# Design review: a nanobody against a RidA family protein

Target, a RidA family protein: MKTIHTDKAPAAVGPYSQAKIAGGFLFASGQVPINPETATVIEGGIEAQTEQVCKNIEAVLTEAGTDFSKVVKTTCFLADINDFKAFNEVYANYFISKPARSCVAVKDLPLGVSVEVEIIAEV

Starting nanobody, numbered sequentially along the chain: EVQLLESGGGEVQPGGSLRLSCAASGFTIDDSIMSWYRQAPGKQREWVSTIHANGETVYAESVKGRFTISRDNAKNTLYLQMSSLRAEDTAVYYCARIAVDDSTRPRGLYRVWGQGTLVTVKP

Predicted starting complex, target first:
Amino acid sequence: MKTIHTDKAPAAVGPYSQAKIAGGFLFASGQVPINPETATVIEGGIEAQTEQVCKNIEAVLTEAGTDFSKVVKTTCFLADINDFKAFNEVYANYFISKPARSCVAVKDLPLGVSVEVEIIAEV
Amino acid sequence: EVQLLESGGGEVQPGGSLRLSCAASGFTIDDSIMSWYRQAPGKQREWVSTIHANGETVYAESVKGRFTISRDNAKNTLYLQMSSLRAEDTAVYYCARIAVDDSTRPRGLYRVWGQGTLVTVKP
Repeated sequence: MKTIHTDKAPAAVGPYSQAKIAGGFLFASGQVPINPETATVIEGGIEAQTEQVCKNIEAVLTEAGTDFSKVVKTTCFLADINDFKAFNEVYANYFISKPARSCVAVKDLPLGVSVEVEIIAEV
Repeated sequence: EVQLLESGGGEVQPGGSLRLSCAASGFTIDDSIMSWYRQAPGKQREWVSTIHANGETVYAESVKGRFTISRDNAKNTLYLQMSSLRAEDTAVYYCARIAVDDSTRPRGLYRVWGQGTLVTVKP
């Protein structure tokens, strides 16, 4: 089992890793729209936040030696289900493998963000 | 528990300098991501600067070259050295840390804020 860490995604600040590799798969923590350099939440609404989430996911994928074409599963958490269409438009530019997906609205997300996305990918 | 206490604010003439301090307790700042934010009257709180656990620093464009973030690990204190102050720098300044809520009310990542210290740049 290999632990994945990159400075190009938000640092893990608690009892978790950015991702783990086991059994030929990458299991990544849910990504939130934090700029990893400034440690700030991205302003500008669901589109801007989803863009940053996808960039953070890209950083984790790259560190693991894989890419978006190898993503097999996503789990998407929204603060407001009405954001789905706008979220999905940005999501579609990145998740080109059309992974299996759950997308749900939740009561709260970390740091008051509008979106969090967790992935599983082949390595 | 985790607490942040800012000090060093005050009135200053344009072009002047101030050093803000943020005394931290309940955690060690040398392995944390620490930031300064500010909030001018009637405006949203905005990011100013971040210092990473490895000591790397990054600044908002509006303060780059005028402000310096630093820390004293022996005193567990974060600093913001401000110079060439302008009227637009008038704000309440907050230090902040990202933490994981591991209490009986888990919300994931959250930001711990200090009480703030007022900086007023007078004409």

Every structure and effect described here was computed, not measured.

## Step 1: R107Y, L109Y, Y110W

After the CDR3 swaps R107Y, L109Y and Y110W, the binder was predicted to bind more loosely. Its L109 had packed against target V13, P110 and L111, sharing a backbone hydrogen bond with L111, while R107 and Y110 only grazed the target. The variant had no reliable pose, and no single swap could be blamed.

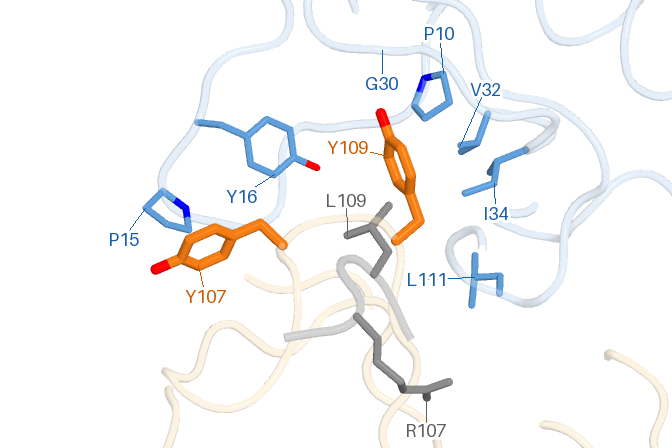
L109Y and R107Y near target Y16, I34 and L111, with old side chains gray, new ones orange and target residues blue. Dashes in these pictures mark polar contacts in a single prediction; the discussion ignores those that don't recur across predictions.

## Step 2: V100Y, Y110Q

With V100Y and Y110Q in CDR3, predicted affinity worsened sharply. Binder V100 had rested on target loop residues V13 and G14, and Y110 had brushed target L111. The variant could not be placed with confidence, leaving the cause open.

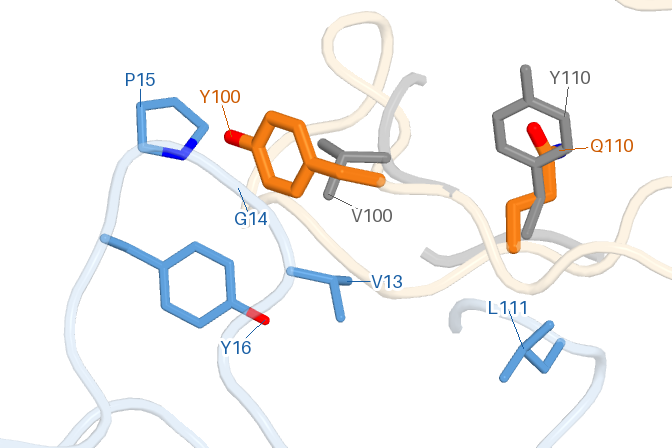
V100Y and Y110Q beside target V13 to Y16 and L111.

## Step 3: L109V

The L109V variant was expected to bind far more weakly than the incumbent, still the starting design. No dependable pose emerged. Valine is shorter than leucine and branches nearer the backbone, so it may have failed to reach the hydrophobic patch of target V13, P110 and L111.

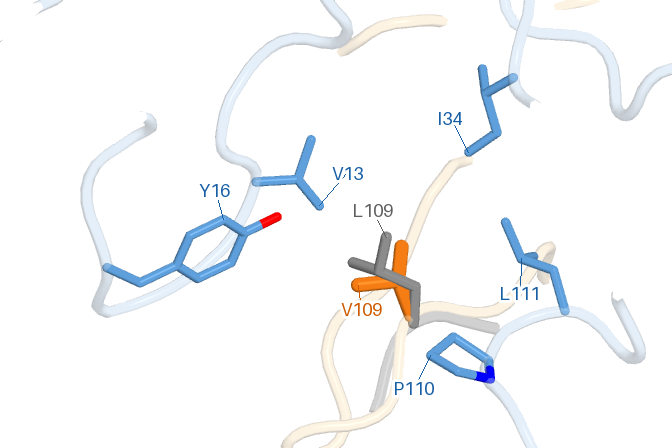
L109V laid onto the earlier pose, near target V13, P110 and L111.

## Step 4: T50N

The prediction for T50N in CDR2 was much worse binding. Binder T50 had both packed against target T38 and hydrogen-bonded to its backbone. The variant found no settled pose; asparagine can hydrogen-bond, but probably could not reproduce threonine's compact pairing of hydroxyl and methyl.

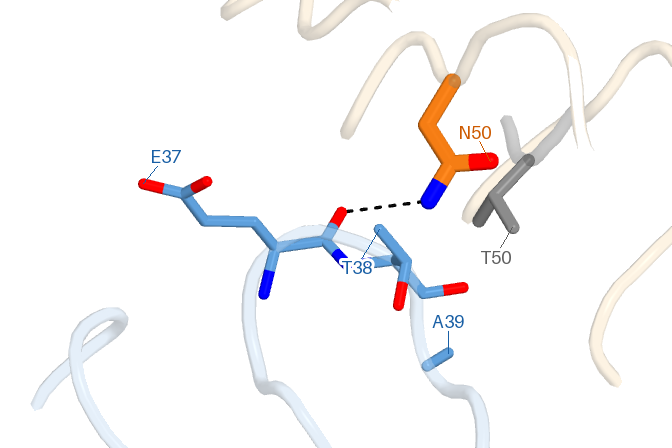
T50N beside target E37, T38 and A39.

## Step 5: L109F, R111Y

After L109F and R111Y, the binder was predicted to hold far more loosely, and its placement became uncertain. Binder R111, in CDR3, had hydrogen-bonded to the backbone of target A39. Losing that donor, crowding L109's patch with a ring, or both could have been responsible.

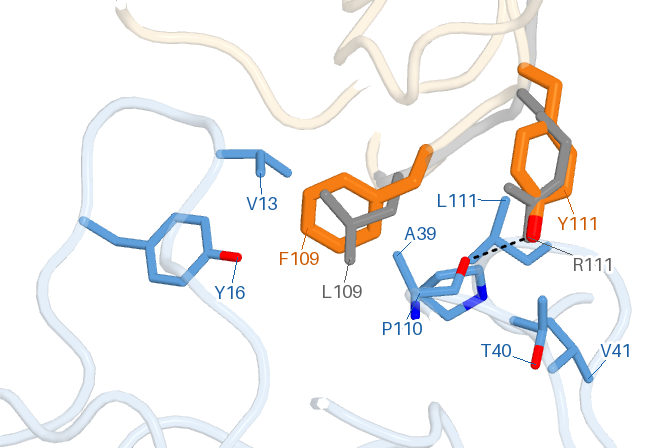
L109F and R111Y near target V13, A39, P110 and L111.

## Step 6: T50H

With T50H, computed affinity fell steeply. No trustworthy pose replaced threonine's fit against target T38. As both asparagine and histidine fared badly, the site appeared to need a small side chain rather than just a polar one.

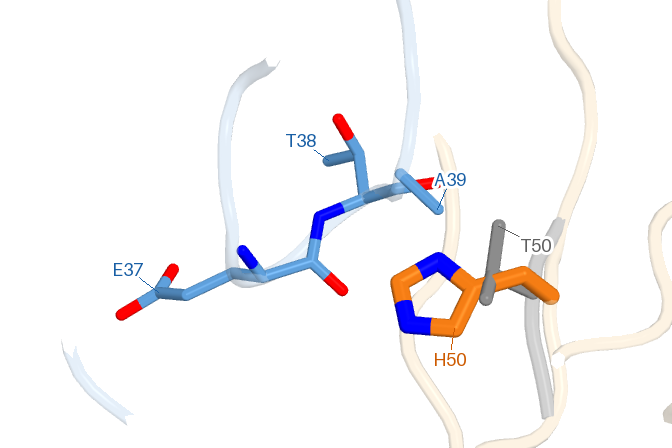
T50H laid onto the earlier pose, beside target E37, T38 and A39.

## Step 7: V58L, L109F

The variant carrying V58L and L109F was expected to bind far less well than the incumbent, and lacked a clear pose. Binder V58, in CDR2, had only skimmed target E37 and T38. The recurrence of L109F cast suspicion on the ring without isolating it.

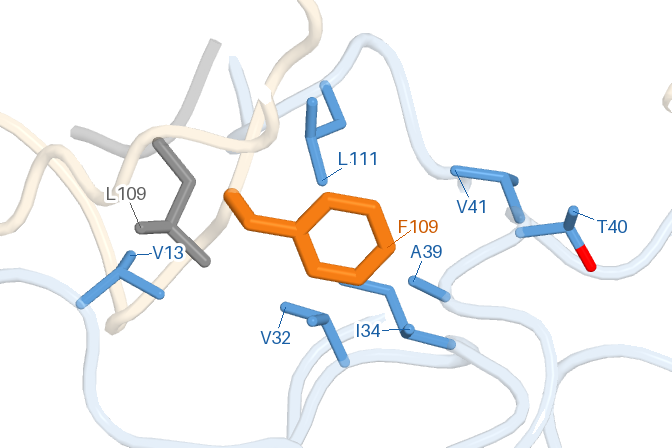
L109F laid onto the earlier pose, near target V13, I34 and L111.

## Step 8: H52R

For H52R in CDR2, the forecast was much weaker binding. Binder H52 had hydrogen-bonded to the backbone of target E37. Arginine's longer, flexible chain may have overshot that partner, though the pose was too uncertain to tell.

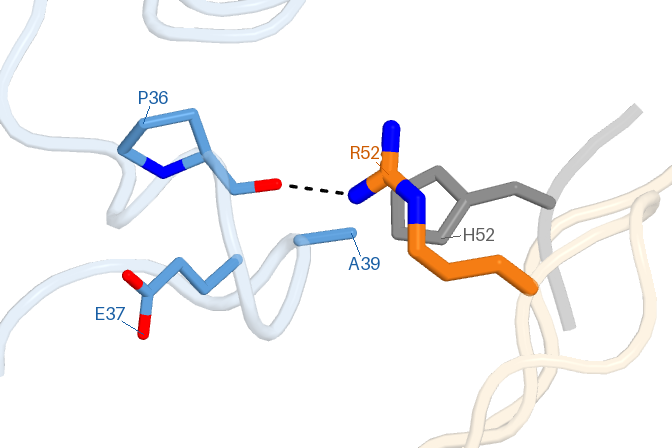
H52R beside target P36, E37 and A39.

## Step 9: V58A

After V58A, the binder was predicted to bind more tightly. Alanine packed against target E37 and T38, which valine had hardly reached, and binder R111 gained packing against target L111. Trimming the side chain plausibly let CDR2 settle closer. This variant became the incumbent.

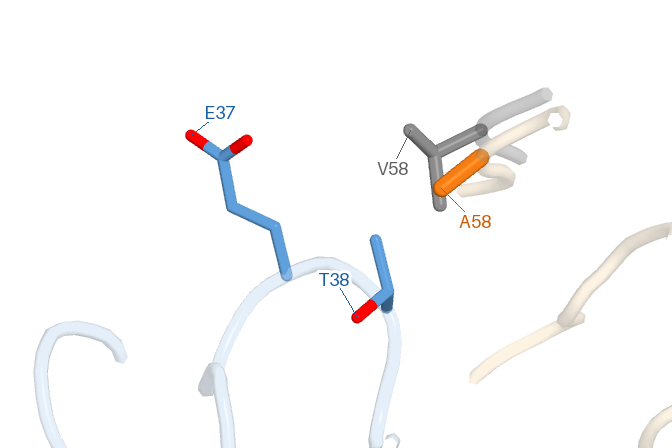
V58A beside target E37 and T38.

## Step 10: Y110I

With Y110I added to the V58A incumbent, modelled affinity dropped heavily and no reliable pose remained. Binder Y110's faint contact with target L111 did not explain so large a loss. A β-branched residue may have disturbed the shape of CDR3.

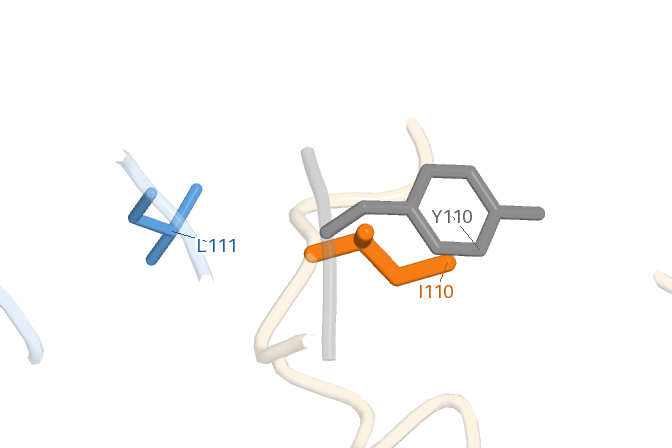
Y110I beside target L111.

## Step 11: E56K, V100W

The E56K and V100W variant was expected to bind better than the incumbent. In CDR2, E56 had made no lasting contact, whereas K56 formed a salt bridge with target D7. V100 had by then packed only against target V13; W100 covered V13, G14 and P15 and hydrogen-bonded to the V13 backbone. Binder H52 gained a hydrogen bond to the backbone of target P36, while R111 lost its packing against target L111. Complementary charge and a broad ring could each have helped. Both swaps were carried forward.

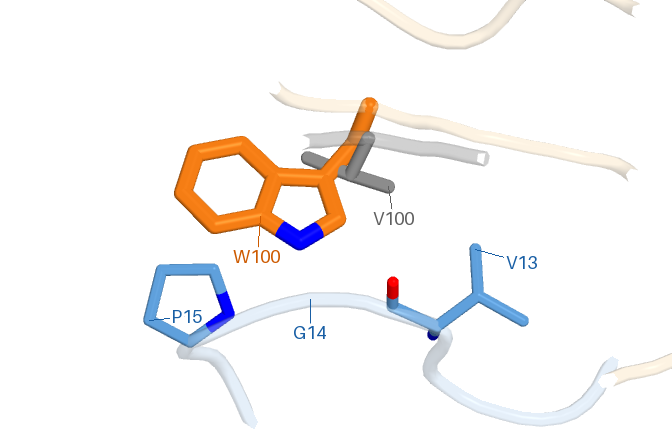
V100W beside target V13, G14 and P15.

## Step 12: H52R, R111F

In short, H52R with R111F gave far worse predicted binding and no credible pose. The swaps replaced the side chains that had hydrogen-bonded to the target backbone at P36, E37 and A39. H52R had already been costly alone, so the share due to R111F stayed unknown.

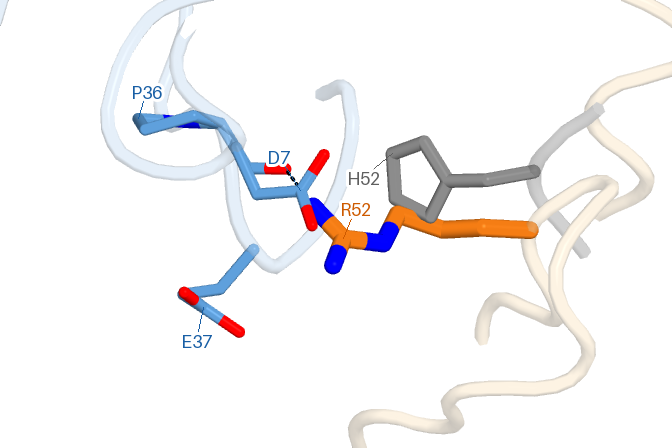
H52R near target D7, P36 and E37.

## Step 13: I98L, P106R, Y110H

After I98L, P106R and Y110H in CDR3, the binder was predicted to hold more tightly. I98 had merely brushed target V13 and A39, whereas L98 packed against target L111. Position 106 still made no steady contact, and H110 grazed target L111 as tyrosine had. Binder W100 gained packing against target Y16, while L109 lost target V13. Leucine's different branching may have improved the fit, but it was not tested alone. All three swaps entered the incumbent.

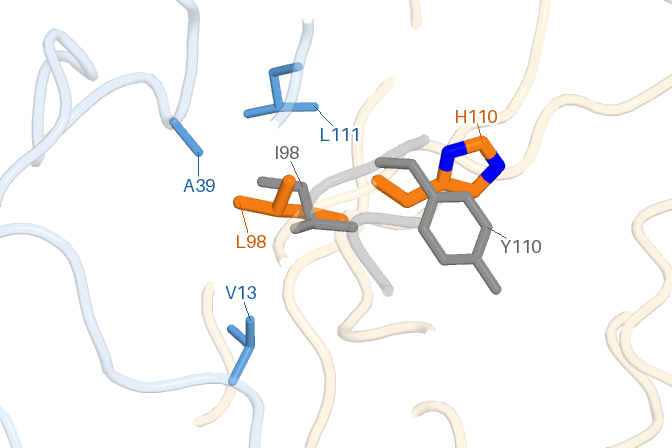
I98L and Y110H near target V13, A39 and L111.

## Step 14: W100Y

With W100Y, computed affinity was roughly maintained. Tyrosine covered target V13, G14, P15 and Y16 just as tryptophan had, suggesting that either flat ring suited this loop. The incumbent kept W100.

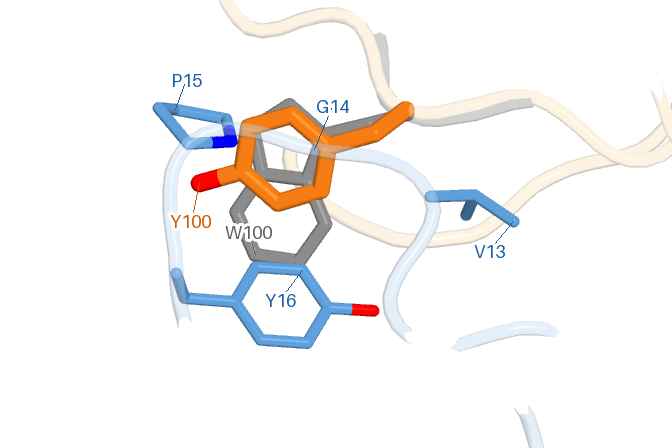
W100Y beside target V13, G14, P15 and Y16.

## Step 15: L98I, W100V, H110Y

The variant with L98I, W100V and H110Y, all returns to starting residues, was expected to bind less well than the incumbent. Position 98 gave up its packing against target L111, position 100 lost target P15 and Y16, and position 110 stayed marginal. The lost packing was the likeliest cause, and the incumbent stood.

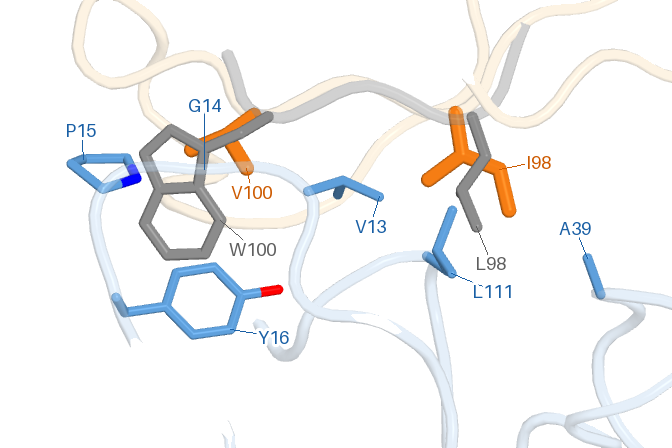
W100V and L98I near target V13 to Y16, A39 and L111.

## The resulting design

The best design carried E56K, V58A, I98L, V100W, P106R and Y110H. It was predicted to bind far better than the start, with a confidently modelled interface.

Its sequence: EVQLLESGGGEVQPGGSLRLSCAASGFTIDDSIMSWYRQAPGKQREWVSTIHANGKTAYAESVKGRFTISRDNAKNTLYLQMSSLRAEDTAVYYCARLAWDDSTRRRGLHRVWGQGTLVTVKP

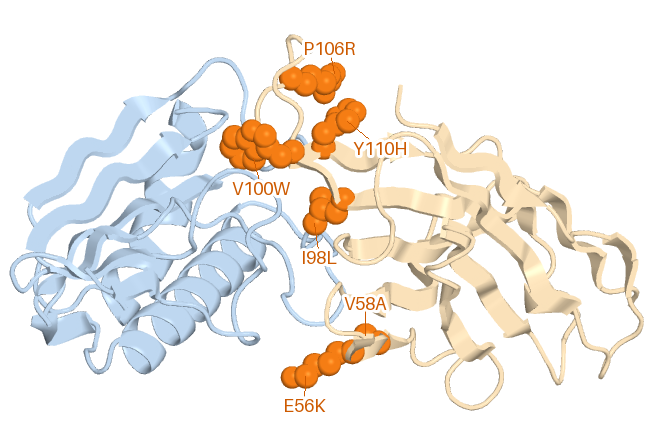
The final complex, with the target pale blue, the binder pale orange and changed side chains as orange spheres.

## What this target wants

Along the target loop from P36 to T40, the predictions favored close packing and hydrogen bonds to the backbone. Binder T50, H52 and R111 supplied those bonds, while framework W47 and a small A58 packed alongside. Target D7 paired with a positive K56 and a polar N54.

On the target's hydrophobic loops, they favored tryptophan or tyrosine at binder position 100, spanning target V13 to Y16, with binder I33 against V13. Leucines at binder positions 98 and 109 met target L111.

The clearest swaps to avoid were T50N, T50H, H52R, L109V and Y110I, each predicted to weaken binding greatly on its own. Aromatic rings at binder positions 109 and 111 also looked unfavorable, although they were tried only in combination with other swaps.